Interviewer: A glutamate on a strand sits at the middle of this site, on an ASCH domain-containing protein from Pseudomonadota. The binder is an antibody Fv, numbered sequentially along each chain.

Target: MAVFFAKAISKDEASDAIVVSFGREWLKKIKEKEVSLVIRRRAPVKIEPRLMYMHFNYPYGAICARAKIESLEKISLNTALENAEQLSLTKEEISQYFGVLDDIYCYKVSGIVFSKKPITTSEFNSRLKYHPPQSFIVLSIKATIVLNEMWADVAAKAELYRD

Starting Fv: VH: EVQLVQSGAEVKKPGSSVKVSCKASGYIVRGYNINWVRQAPGQGLEWMGEIKTYDGETFYAQKFQGRVTITADKSTSTAYMELSSLRSEDTAVYYCARPNIALAYIGALVYWGQGTTVTVSS VL: DIQMTQSPSSLSASVGDRVTITCRISENIKNYLAWYQQKPGKAPKLLIYAASKLADGVPSRFSGSGSGTDFTLTISSLQPEDFATYYCQHGRKTPLTFGQGTKLEIK

Designer: That is target Glu73, which forms a salt bridge with heavy Arg98. All structures and outcomes here are computed from modelled complexes, not measured.

Interviewer: Heavy Arg30 pairs with target Glu48, heavy Asn100 grazes target Glu73, and light Asp56 hydrogen-bonds to target Ser76, Asn78 and Thr79. If the baseline acquires heavy R30K, heavy N100F and light D56S, which way does binding move?

Designer: Sharply downward, in the prediction. No reliable pose emerges, and the edits can't be judged separately.

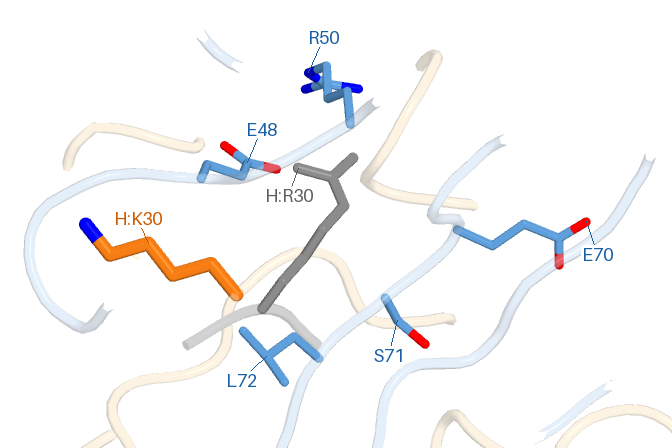
Heavy R30K overlaid on the earlier pose near target Glu48, with the old side chain gray, the new orange and target residues blue. Here and below, any dashes link polar atoms that lie close in one sampled model; the description keeps to bonds found in a majority of the models.

Interviewer: Heavy Tyr27 rests on target Lys74, and heavy Ile28 brushes target Glu73. Would Y27Q with I28N be an upgrade?

Designer: No, a large predicted downgrade, with no dependable pose. Trading hydrophobic surface for amides may loosen this loop's hold.

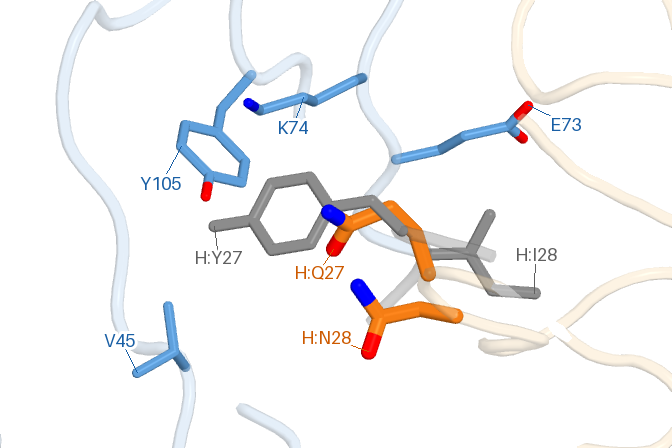
Heavy Y27Q and I28N near target Glu73 and Lys74.

Interviewer: Light Lys53 contacts target Glu82 and pairs with Glu85. Suppose light K53S accompanies heavy Y27Q. Is this a poorer binder?

Designer: Yes, predicted to be far poorer, with its placement uncertain. Losing the ring is again a suspect, but serine also gives up a salt bridge.

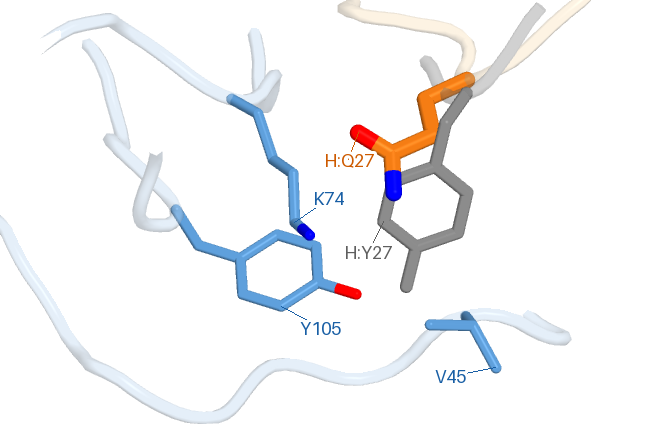
Heavy Y27Q overlaid on the earlier pose near target Lys74.

Interviewer: Heavy Asn100 only skims target Glu73 and Thr79. Is N100K alone a gain-of-affinity substitution?

Designer: No, predicted affinity falls steeply and the pose becomes unreliable. Despite the nearby acid, a long, charged side chain apparently doesn't fit.

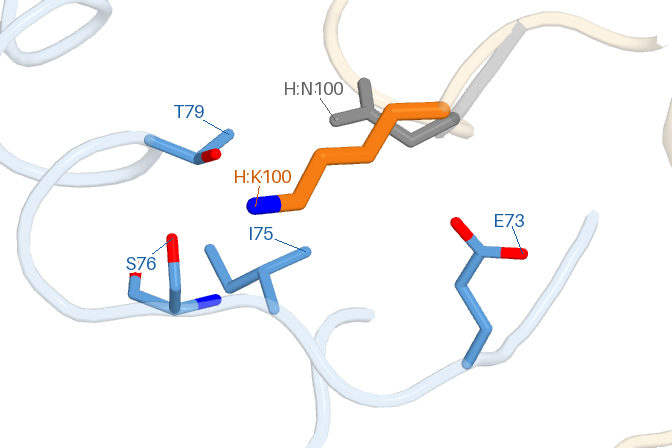
Heavy N100K overlaid on the earlier pose near target Glu73 and Thr79.

Interviewer: Heavy Val29 grazes target Leu72, while heavy Arg30 and light Lys53 hold their salt bridges. How's binding affected by heavy V29L, heavy R30Y and light K53R?

Designer: Very negatively, as modelled. Without a trustworthy pose, contacts can't explain why.

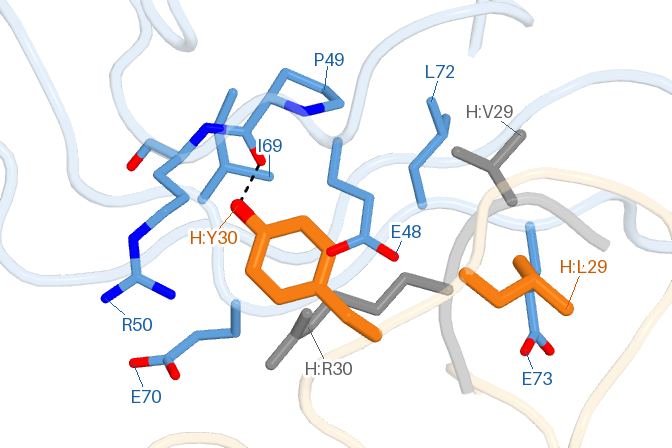
Heavy V29L and R30Y near target Glu48 and Leu72.

Interviewer: Heavy Ala102, in CDR-H3, sits against target Asn83, and its backbone bonds to Gln86. How would A102V change engagement?

Designer: It strengthens predicted engagement and becomes the baseline. Valine reaches target Ile75 and Thr79 as well as Asn83, probably filling space between strand and helix that alanine leaves empty. Heavy Tyr27 and Arg30 also gain hydrogen bonds to the target's backbone.

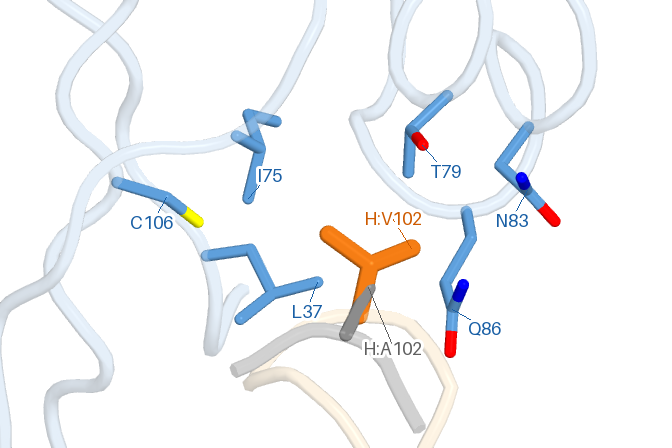
Heavy A102V near target Ile75, Thr79 and Asn83.

Interviewer: Heavy Asn100, heavy Leu103 and light Leu54 lightly touch target Glu73, Asn83 and Asn78, respectively. With heavy N100S, heavy L103K and light L54I, where does binding go?

Designer: Most likely far downward, with no credible modelled pose. Such sparse contacts don't explain it; the loops' own shapes may depend on these residues.

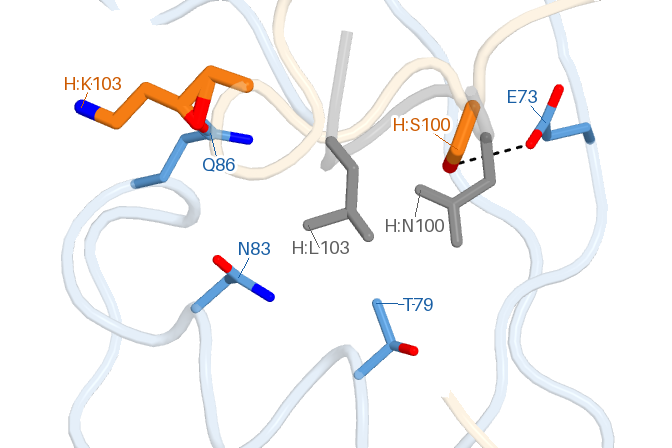
Heavy N100S and L103K near target Glu73 and Asn83.

Interviewer: Heavy Ile101 lies across target Ser71, Glu73, Cys106, Tyr107 and Lys108. Suppose someone swaps in I101V with heavy N100S. An upgrade?

Designer: No, a predicted downgrade. Valine keeps the backbone bond to target Glu73 but loses Ser71 and Tyr107, so it may be too short. Serine also loses touch with target Thr79 and could contribute.

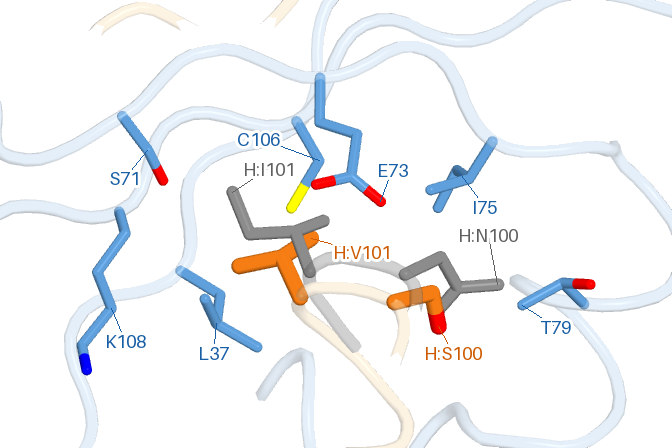
Heavy I101V and N100S near target Ser71, Glu73 and Cys106.

Interviewer: Heavy Tyr54 leans on target Glu70, light Lys53 bonds to target Glu82's backbone, and light Asp56 to target Ser76 and Asn78. Would heavy Y54K, light K53R and light D56L make a poorer binder?

Designer: Yes, a poorer one in the model. Arginine preserves its bond, but lysine hardly reaches target Glu70, and leucine merely rests on target Ser76. Lost packing and lost hydrogen bonds could both matter.

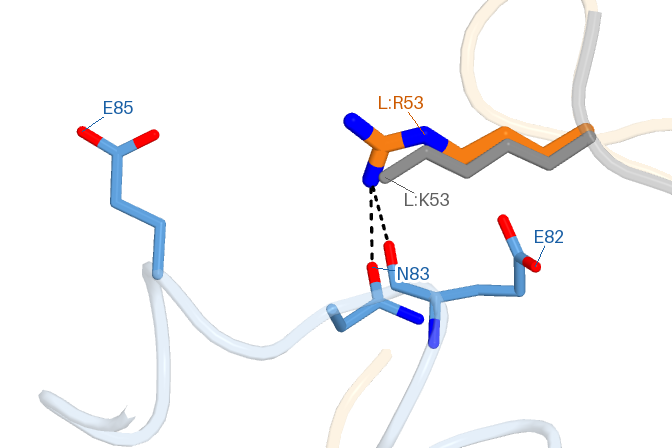
Light K53R near target Glu82, Asn83 and Glu85.

Interviewer: Heavy Tyr27 now lies against target Val45, Leu72, Glu73 and Tyr105, and heavy Val102 against target Ile75. Do Y27K and V102S together gain affinity?

Designer: No, computed affinity drops greatly, leaving no settled pose. Both put polar groups where hydrophobic surface was packing, a plausible cause.

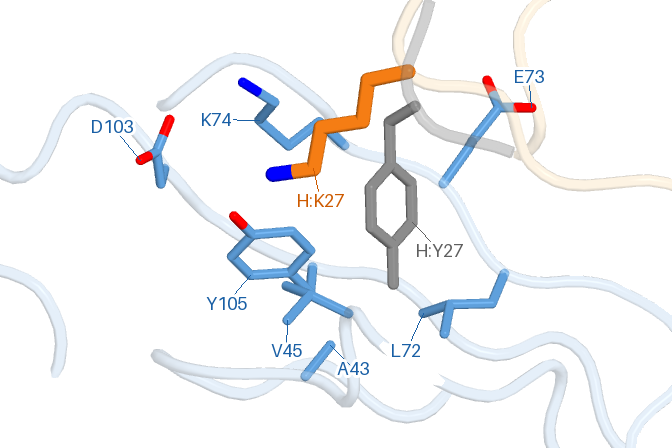
Heavy Y27K overlaid on the earlier pose near target Leu72 and Tyr105.

Interviewer: Light Tyr49, a framework residue, hydrogen-bonds to target Asn83, which heavy Val102 also touches. How's binding affected by light Y49W with heavy V102A?

Designer: Very negatively in the prediction, and the pose is doubtful. Alanine still allowed a pose in the starting design, which implicates tryptophan: it is bulkier and lacks the hydroxyl.

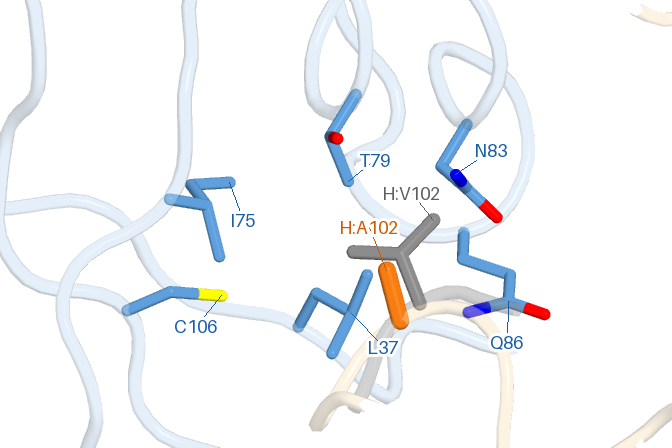
Heavy V102A near target Ile75, Thr79 and Asn83.

Interviewer: Heavy Arg30 pairs with target Glu48 and bonds to nearby backbone, but sits close to target Arg50's positive charge. How would R30N change engagement?

Designer: Predicted engagement is about unchanged, so the baseline stays. Asparagine only brushes target Glu70 and Ser71. Relief from repulsion, plus new contacts from heavy Ile28 to target Val45 and Leu72, may offset the losses.

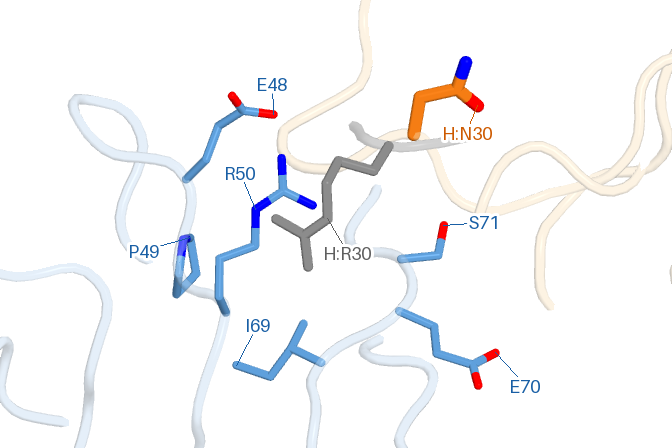
Heavy R30N near target Glu48, Arg50 and Glu70.

Interviewer: Heavy Ile101 still spans target Ser71, Glu73 and Cys106 through Lys108. If the baseline acquires I101L, which way does binding move?

Designer: Steeply downward, the model suggests, with no secure pose. Leucine is the same size but branches farther out, so shape seems to matter on this strand surface.

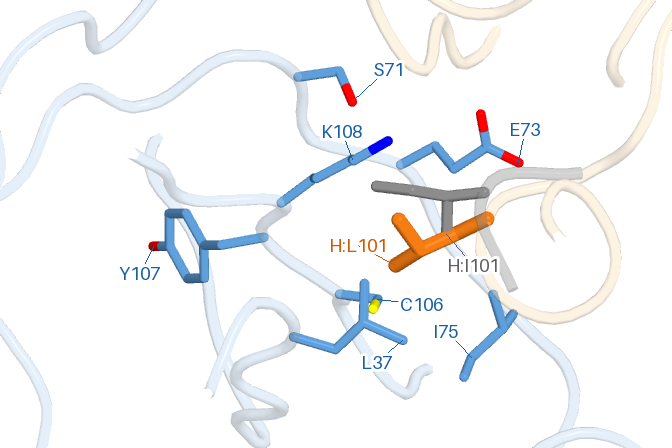
Heavy I101L overlaid on the earlier pose near target Glu73 and Cys106.

Interviewer: Heavy Tyr54 lies on target Glu70, and heavy Arg98 pairs with target Glu73. Would Y54F with R98K be an upgrade?

Designer: Yes, a predicted upgrade, and both enter the baseline. Phenylalanine contacts target Lys68 as well as Glu70, while lysine keeps the salt bridge. The extra packing may help, though neither edit appears alone.

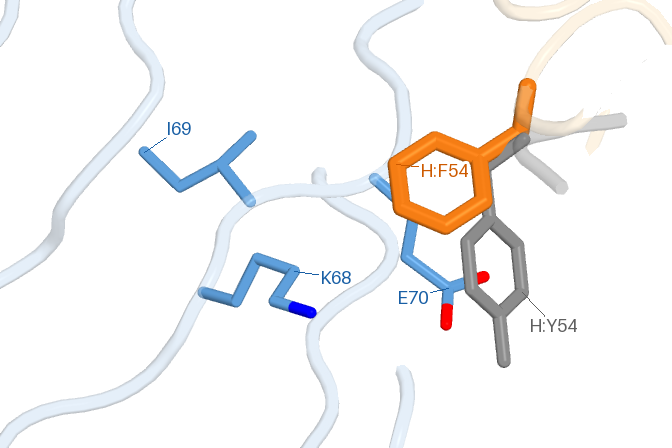
Heavy Y54F near target Lys68 and Glu70.

Interviewer: Heavy Gly31 and Pro99 both graze target Glu73. Suppose G31A and P99V are present. Is the mutant a poorer binder?

Designer: Yes, much poorer by prediction, with no convincing pose. Glycine permits unusual backbone angles and proline restricts them, so either edit could reshape a loop.

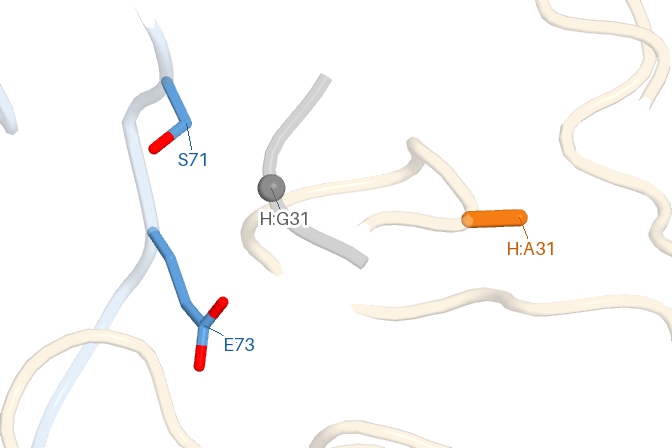
Heavy G31A overlaid on the earlier pose near target Ser71 and Glu73.

Interviewer: Heavy Tyr27 nestles among target Pro44, Val45, Leu72, Lys74 and Tyr105, bonding to Pro44's backbone. Heavy Leu103 skims target Asn83. Do Y27W and L103D gain affinity?

Designer: No, expected affinity falls heavily, and placement is uncertain. Tryptophan may not fit tyrosine's niche, or aspartate may disturb CDR-H3.

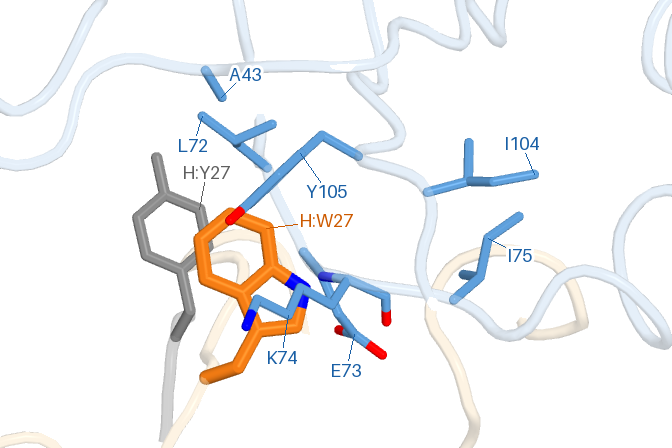
Heavy Y27W overlaid on the earlier pose near target Leu72 and Tyr105.

Interviewer: Heavy Val29 touches target Glu48 and Leu72, heavy Phe54 covers target Lys68 and Glu70, and light Ala55 grazes target Asn78. How's binding affected by heavy V29R, heavy F54R and light A55H?

Designer: Positively, as predicted, and all are kept. Heavy Arg29 retains its backbone pairing with target Leu72 and adds bonds to the backbones of Val45 and Ile47, whose carbonyls should suit arginine. Heavy Arg54 pairs with target Glu70, despite nearby Lys68. Histidine makes little contact, so the arginines are likelier contributors, though nothing isolates them.

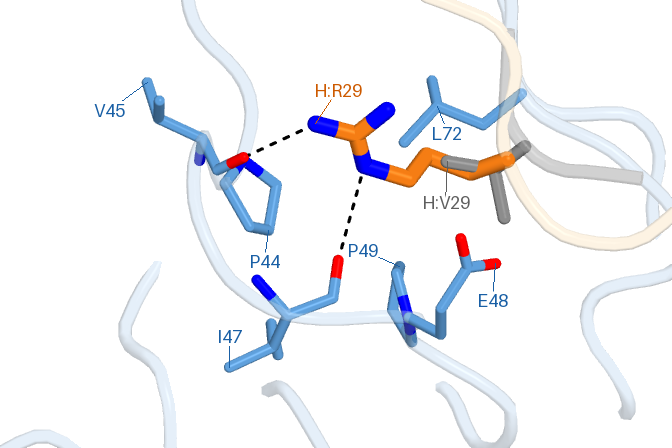
Heavy V29R near target Val45, Ile47 and Leu72.

Interviewer: Which design is best overall?

Designer: That mutant, predicted to bind far better than the start, with a confidently modelled interface. It carries heavy V29R, Y54R, R98K and A102V, and light A55H.

Final Fv: VH: EVQLVQSGAEVKKPGSSVKVSCKASGYIRRGYNINWVRQAPGQGLEWMGEIKTRDGETFYAQKFQGRVTITADKSTSTAYMELSSLRSEDTAVYYCAKPNIVLAYIGALVYWGQGTTVTVSS VL: DIQMTQSPSSLSASVGDRVTITCRISENIKNYLAWYQQKPGKAPKLLIYAASKLHDGVPSRFSGSGSGTDFTLTISSLQPEDFATYYCQHGRKTPLTFGQGTKLEIK

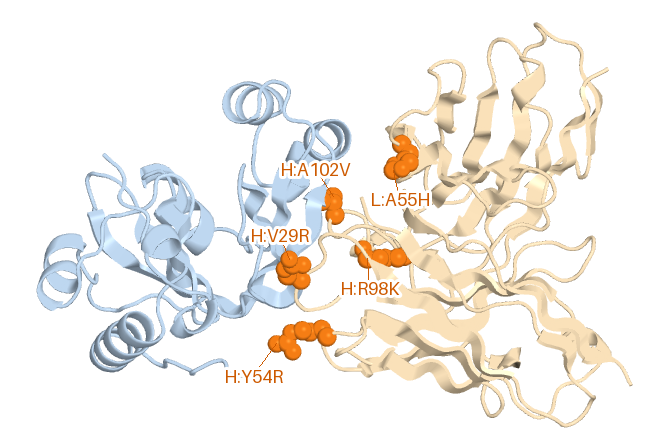
The final complex, target pale blue and binder pale orange, with side chains that differ from the start as orange spheres.

Interviewer: What does this target want from a binder?

Designer: The predictions favor backbone hydrogen bonds along the target strand from Glu70 to Glu73, backed by closely fitted side chains: isoleucine at heavy 101, valine at heavy 102 and tyrosine at heavy 27. They favor positive charge at heavy 98 for target Glu73 and, with less certainty, arginines at heavy 29 and 54. Heavy 30 tolerates asparagine. Light Tyr49, Lys53 and Asp56 supply hydrogen bonds around the target's helix.

The clearest things to avoid are leucine at heavy 101 and lysine at heavy 100. Mutants replacing heavy Tyr27, Gly31, Pro99 or Leu103 also fare badly in the models, though always alongside other edits.